User: The target is osmotically-inducible protein OsmY from an unclassified Rhizobium, possibly just one domain of it.

Target sequence: MPVRERHLQLVHSRPANAADLESEVSASLHRAGDIDATYIFVSAHEGDVTLAGWVPLYTQIERAADVAWGVGGVRHVLNELSCSL

Starting binder: SSSIEELRRLKRELERFLREEFEDPDRESERLHEYLQRFIAIMHAVSPDEDLEEVDRLAREILRLMKEIKEKIRRLRERNRRRERRRGRGRQ

The two are predicted to dock like this:
């Protein structure tokens, strides 16, 4: 319980409007050396981040969500990525 | 079929949206979010009986359009921030 409240406070104490959150998540995805973010669309709405589009390797699907979850201000990640043929 | 026609309609709506003159970046961002939710719903409903290559092609075009709209909104926000800084520092 206390850890969850501290986590929520830390997320809240890093306030970012949706545009700033989108930019930070997108930058984090592009800086990760193991993700091709070329076809990833990032959308943020009230702390909820959606990842849509394609990655070239199936392992990048979960990896992209892990990166997004690590960005301050993210409360939830909806992972809609697919692996392209 | 149903999903392909929905994707074509969504694409046309996004093309119209991209051509509009944007005034309020928060309102336009909310509209774009609604289009994204509609896109996700369509993709979840795609049947394996559909022409999946055409579905993929349309979906890539839609995501490209949404990226263009998002960039247009970002430029408007930056333009608004510059205008607010000038008003705050301008000769009164």
């Amino acid at each position: 319980m206390p850890v969850r409240e501290r986590h929520l406070q830390l997320v809240h104490s890093r306030p970012a409007n949706a545009a700033d959150l989108e930019s930070e998540v997108s930058a984090s995805l592009h800086r990760a050396g193991d993700i091709d973010a070329t076809y990833i669309f990032v959308s943020a709405h009230e702390g909820d981040v959606t990842l849509a589009g394609w990655v070239p390797l199936y392992t990048q699907i979960e990896r992209a969500a892990d990166v997004a979850w690590g960005v301050g201000g993210v409360r939830h990640v909806l992972n809609e990525l697919s692996c392209s043929l | 079929s149903s999903s392909i026609e929905e994707l074509r309609r969504l694409k046309r709506e996004l093309e119209r949206f991209l051509r509009e003159e944007f005034e309020d970046p928060d309102r336009e961002s909310e509209r774009l979010h609604e289009y994204l939710q509609r896109f996700i719903a369509i993709m979840h409903a795609v049947s394996p009986d559909e022409d999946l290559e055409e579905v993929d092609r349309l979906a890539r075009e839609i995501l490209r359009l949404m990226k263009e709209i998002k960039e247009k909104i970002r430029r408007l926000r930056e333009r608004n921030r510059r205008r607010e800084r000038r008003r705050g520092r301008g000769r009164q």

All structures and outcomes here are computed predictions rather than measurements, so real binding may differ.

What does Q37->D do? In binder helix 2, Q37 only grazes the target's T50.

Model: Predicted binding is much weaker, and the model cannot place the mutant reliably. So slight a contact hardly explains this, though aspartate adds a negative charge and suits helices poorly.

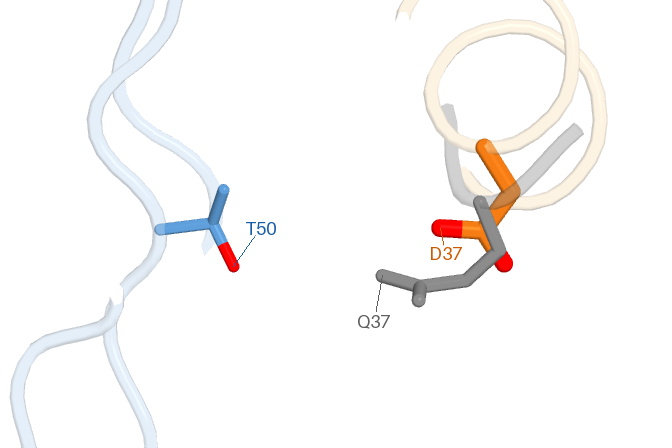
Q37->D near the target's T50, with the old side chain gray, the new one orange and target residues blue. Each close-up shows one of several predicted models, with close polar atoms joined by dashes; some don't hold up in repeat predictions, and the text doesn't count them.

User: What about M66->Q, in binder helix 3? M66 rests against the target's F41.

Model: It scores far below the starting design, with no dependable pose. Glutamine is similar in length, but its polar amide probably makes a poorer partner for an aromatic ring.

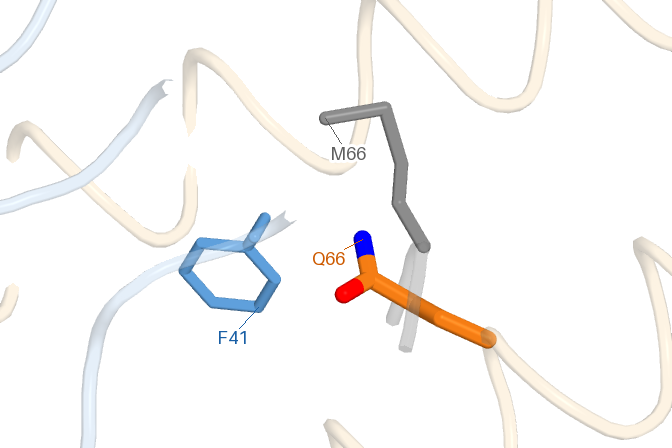
M66->Q beside the target's F41.

User: L36, in helix 2, touches the target's F41 and T50. How does L36->F fare?

Model: The modelled interaction gets weaker, and the binder's placement becomes uncertain. Phenylalanine is still hydrophobic, so its larger, flatter shape may be the problem.

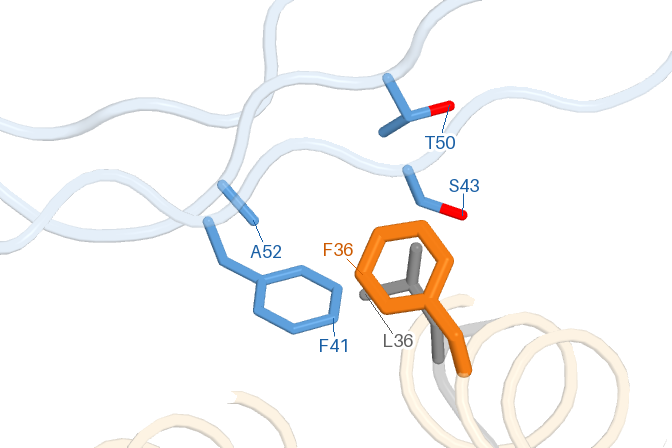
L36->F with target residues F41, S43, T50 and A52.

User: And H33->N, where the binder's histidine lies against the target's H45?

Model: This is predicted to destabilize the complex, leaving no clear binding arrangement. Asparagine may be too small to replace the ring's contact.

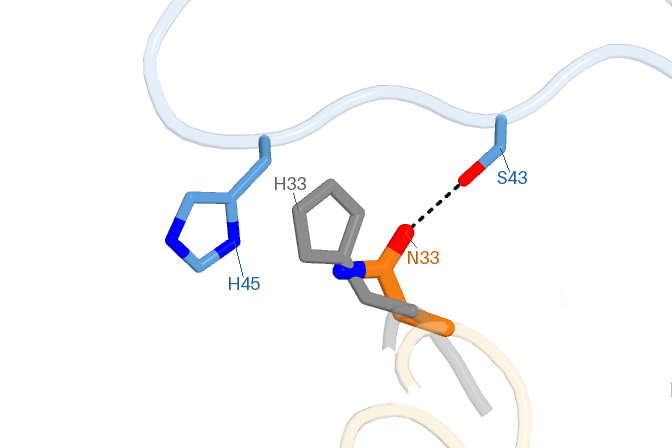
H33->N near the target's S43 and H45.

User: In helix 3, L63 contacts the target's A52 and W54. What happens with L63->S?

Model: Predicted binding is far weaker, and no reliable pose emerges. A small, polar serine would probably leave this hydrophobic patch uncovered.

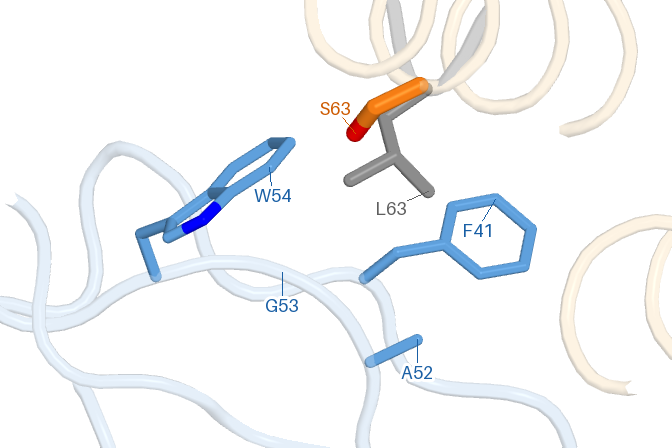
L63->S, overlaid on the earlier pose, with target residues F41, A52, G53 and W54.

User: E30, in helix 2, hydrogen-bonds to the target's H45. What about E30->Y?

Model: The mutant scores well below the starting design and cannot be positioned with confidence. Tyrosine's bulky, neutral ring may be unable to reproduce the carboxylate's bond.

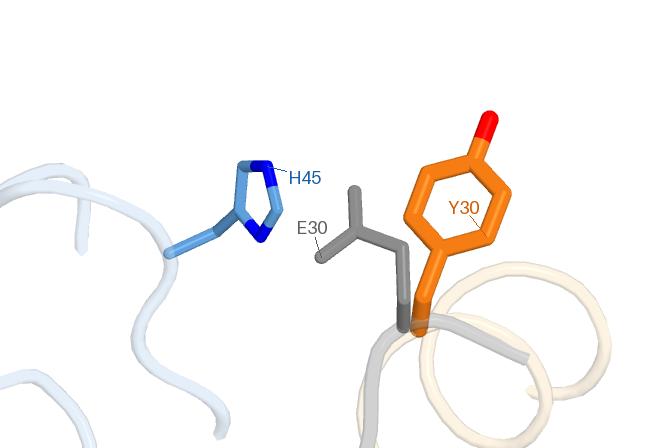
E30->Y beside the target's H45.

User: How does M66->V affect the methionine's contact with target F41?

Model: The modelled interaction gets much weaker, and the pose is uncertain. Valine is nonpolar but short and branched. Taken with glutamine, this suggests the position needs both reach and hydrophobicity.

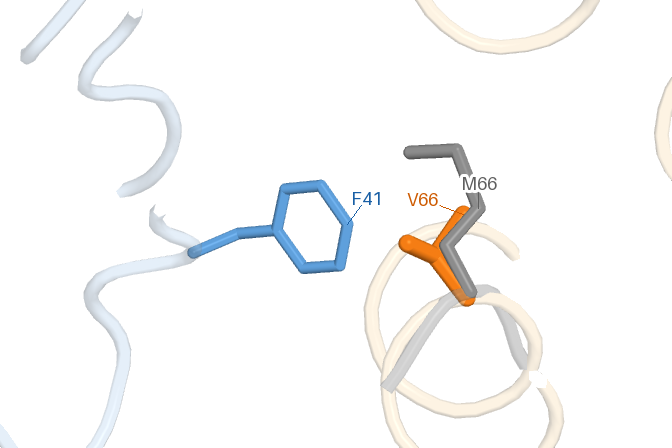
M66->V, overlaid on the earlier pose, beside the target's F41.

User: What does L36->A do to the leucine's site against target F41 and T50?

Model: It is predicted to destabilize the complex severely, with no trustworthy placement. Alanine probably leaves a gap. Since phenylalanine also scores lower, leucine's size and shape seem to matter.

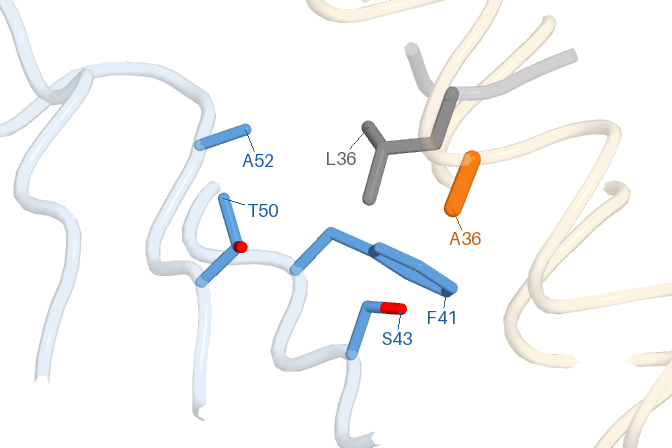
L36->A with target residues F41, S43, T50 and A52.

User: K70, in helix 3, lies against the target's F41 and hydrogen-bonds to the backbone of V42. What about K70->V?

Model: Predicted binding is much weaker, and the model settles on no convincing pose. Lysine offers a long hydrocarbon stem for the ring and an amine for the backbone, and valine likely replaces neither.

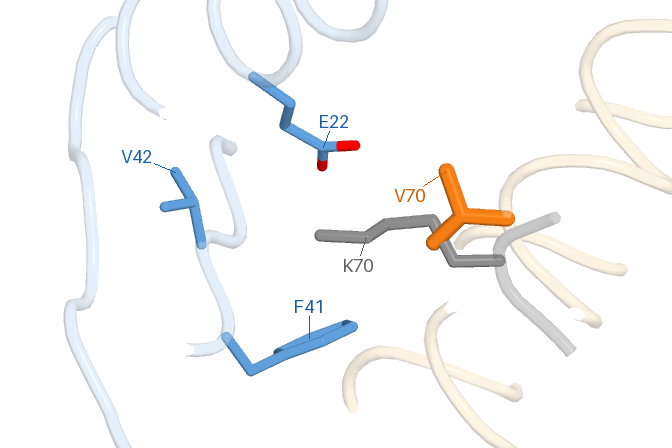
K70->V with target residues E22, F41 and V42.

User: M43, in binder helix 2, has no consistent contact with the target. How does M43->K do?

Model: It scores above the starting design and becomes the best design so far. K43 hydrogen-bonds to the backbone of the target's E80. That bond may contribute, but so might simply replacing methionine with a more polar residue.

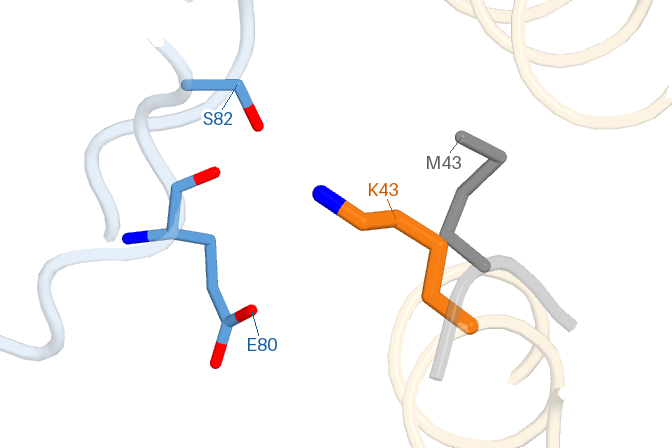
M43->K near the target's E80 and S82.

User: With K43 in place, what does L63->F do? The leucine touches target A52 and W54.

Model: Predicted binding is stronger, so F63 is kept too. The ring retains target W54 and trades A52 for Y39, I40 and F41. Elsewhere, binder L32 now meets target F41, and binder H33 hydrogen-bonds to target S43. The larger hydrophobic side chain probably covers this aromatic-rich surface more fully.

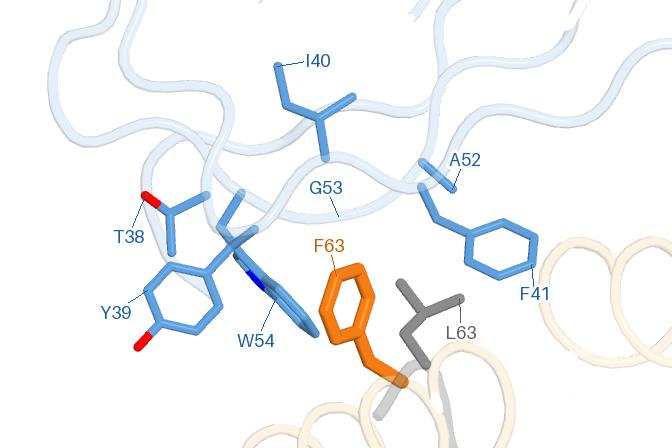
L63->F with target residues T38, Y39, I40, F41, A52, G53 and W54.

User: In that design, K67 sits against the target's F41, one helical turn from F63. What about K67->F?

Model: The change is predicted to stabilize the complex, making this the best design so far. F67 covers target Y39, I40 and F41, while F63 gives up Y39 and I40 and picks up A52. Binder K43 also gains a hydrogen bond to target S82. The two rings appear to share a patch that suits phenylalanine better than charged lysine.

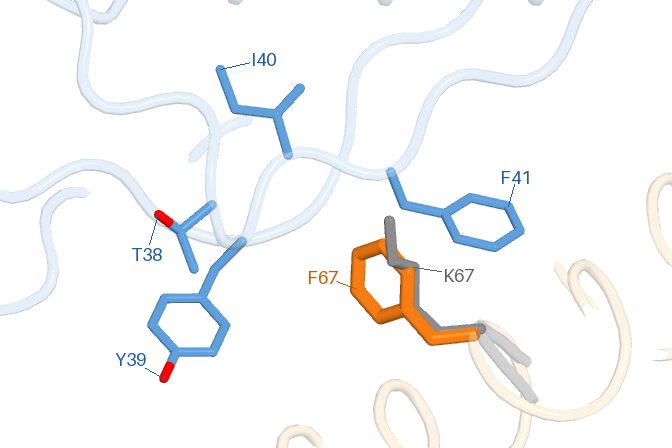
K67->F with target residues T38, Y39, I40 and F41.

User: What does L36->A do with K43, F63 and F67 present? L36 still touches target F41 and T50.

Model: It scores far below the best design so far, again without a reliable pose. The added rings apparently cannot compensate for the lost leucine.

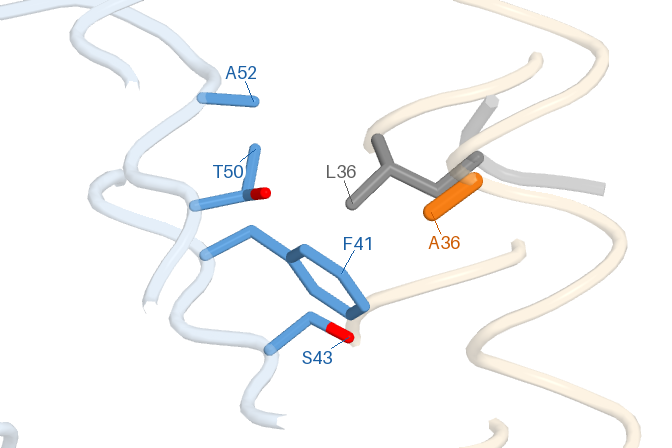
L36->A in the design carrying K43, F63 and F67, with target residues F41, S43, T50 and A52.

User: R60, in helix 3, leans on the target's W54. How about R60->I?

Model: Predicted binding is about the same, so R60 stays. Isoleucine also contacts W54, and binder F63 additionally touches target G53. Either side chain seems to supply enough hydrocarbon surface, with little need for the charge.

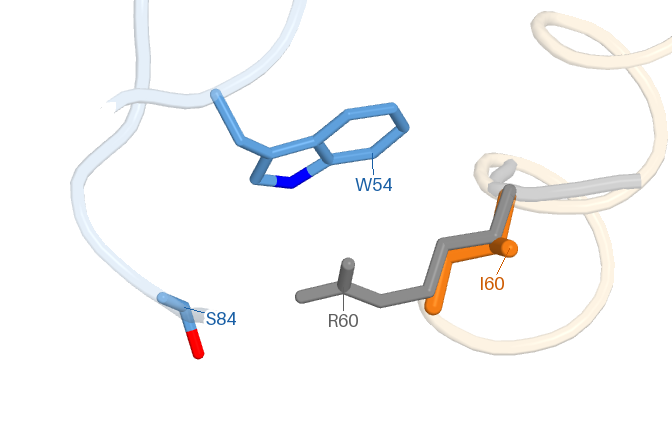
R60->I near the target's W54 and S84.

User: Further along helix 3, R81 just brushes the target's D20. What does R81->G do?

Model: The modelled interaction is essentially unchanged, and the change is not kept. Glycine makes no lasting target contact, which suggests the arginine contributes little at this edge.

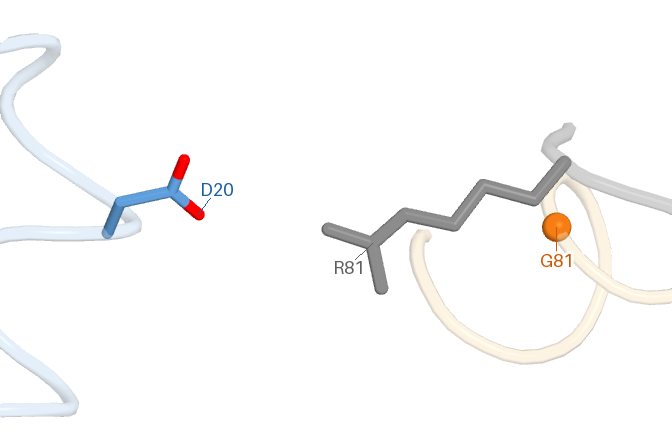
R81->G near the target's D20.

User: F63 now contacts target F41, A52 and W54. What happens with F63->T?

Model: Predicted binding is far weaker than for the best design so far. T63 touches only W54, and binder K43 loses its bond to target S82. As with serine, a small polar side chain seems unable to fill this site.

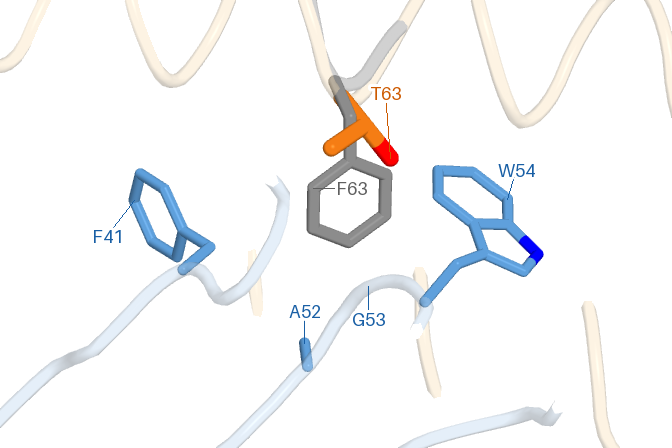
F63->T with target residues F41, A52, G53 and W54.

User: Binder K43 forms a salt bridge with target E80 and hydrogen-bonds to its backbone and to S82. What about K43->E?

Model: It scores about level with the best design so far, so K43 remains. E43 has no persistent target contact, and the contacts do not explain why losing those bonds costs so little. Lysine's earlier gain may owe more to removing methionine, although that comparison involves a different background.

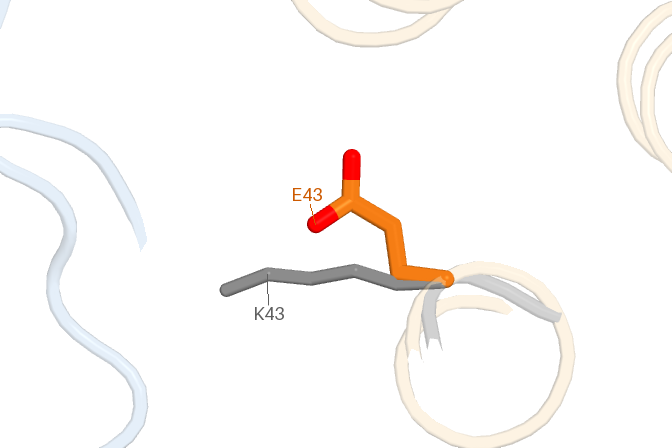
K43->E, with the previous binder overlaid on the new pose and no target residue close enough to show.

User: Which design comes out best overall?

Model: The one carrying M43->K, L63->F and K67->F. It scores far above the start, and its interface is modelled with confidence.

Final binder: SSSIEELRRLKRELERFLREEFEDPDRESERLHEYLQRFIAIKHAVSPDEDLEEVDRLAREIFRLMFEIKEKIRRLRERNRRRERRRGRGRQ

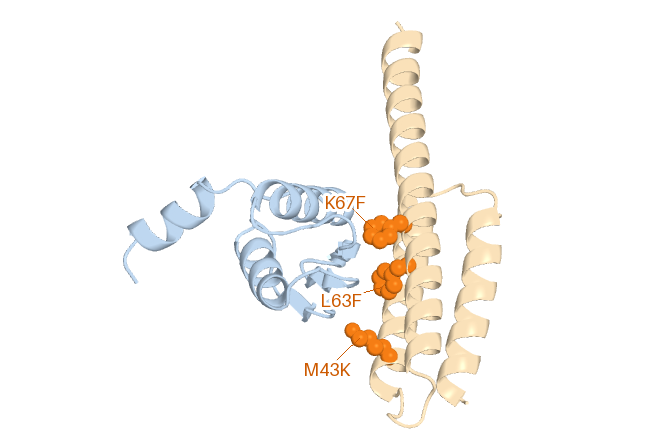
The final complex, with the target pale blue, the binder pale orange and the changed side chains as orange spheres.

User: What does this target want from a binder?

Model: The predictions favor close hydrophobic packing around the target's F41, extending to Y39, I40, T50, A52 and W54. On the binder, that means phenylalanines at 63 and 67, a medium-sized leucine at 36 and a long, nonpolar methionine at 66.

Around that core, they favor keeping the binder's E30 and H33, which start out against target H45, and Q37, for reasons that remain unclear. They also favor K70, which in the final model touches target F41, bonds to the V42 backbone and forms a salt bridge with E22. Binder positions 43, 60 and 81 look more tolerant, accepting glutamate, isoleucine and glycine respectively.

The changes they disfavor most consistently are those that disturb the packing: small polar residues at binder position 63, alanine or phenylalanine at 36, glutamine or valine at 66, and valine at 70.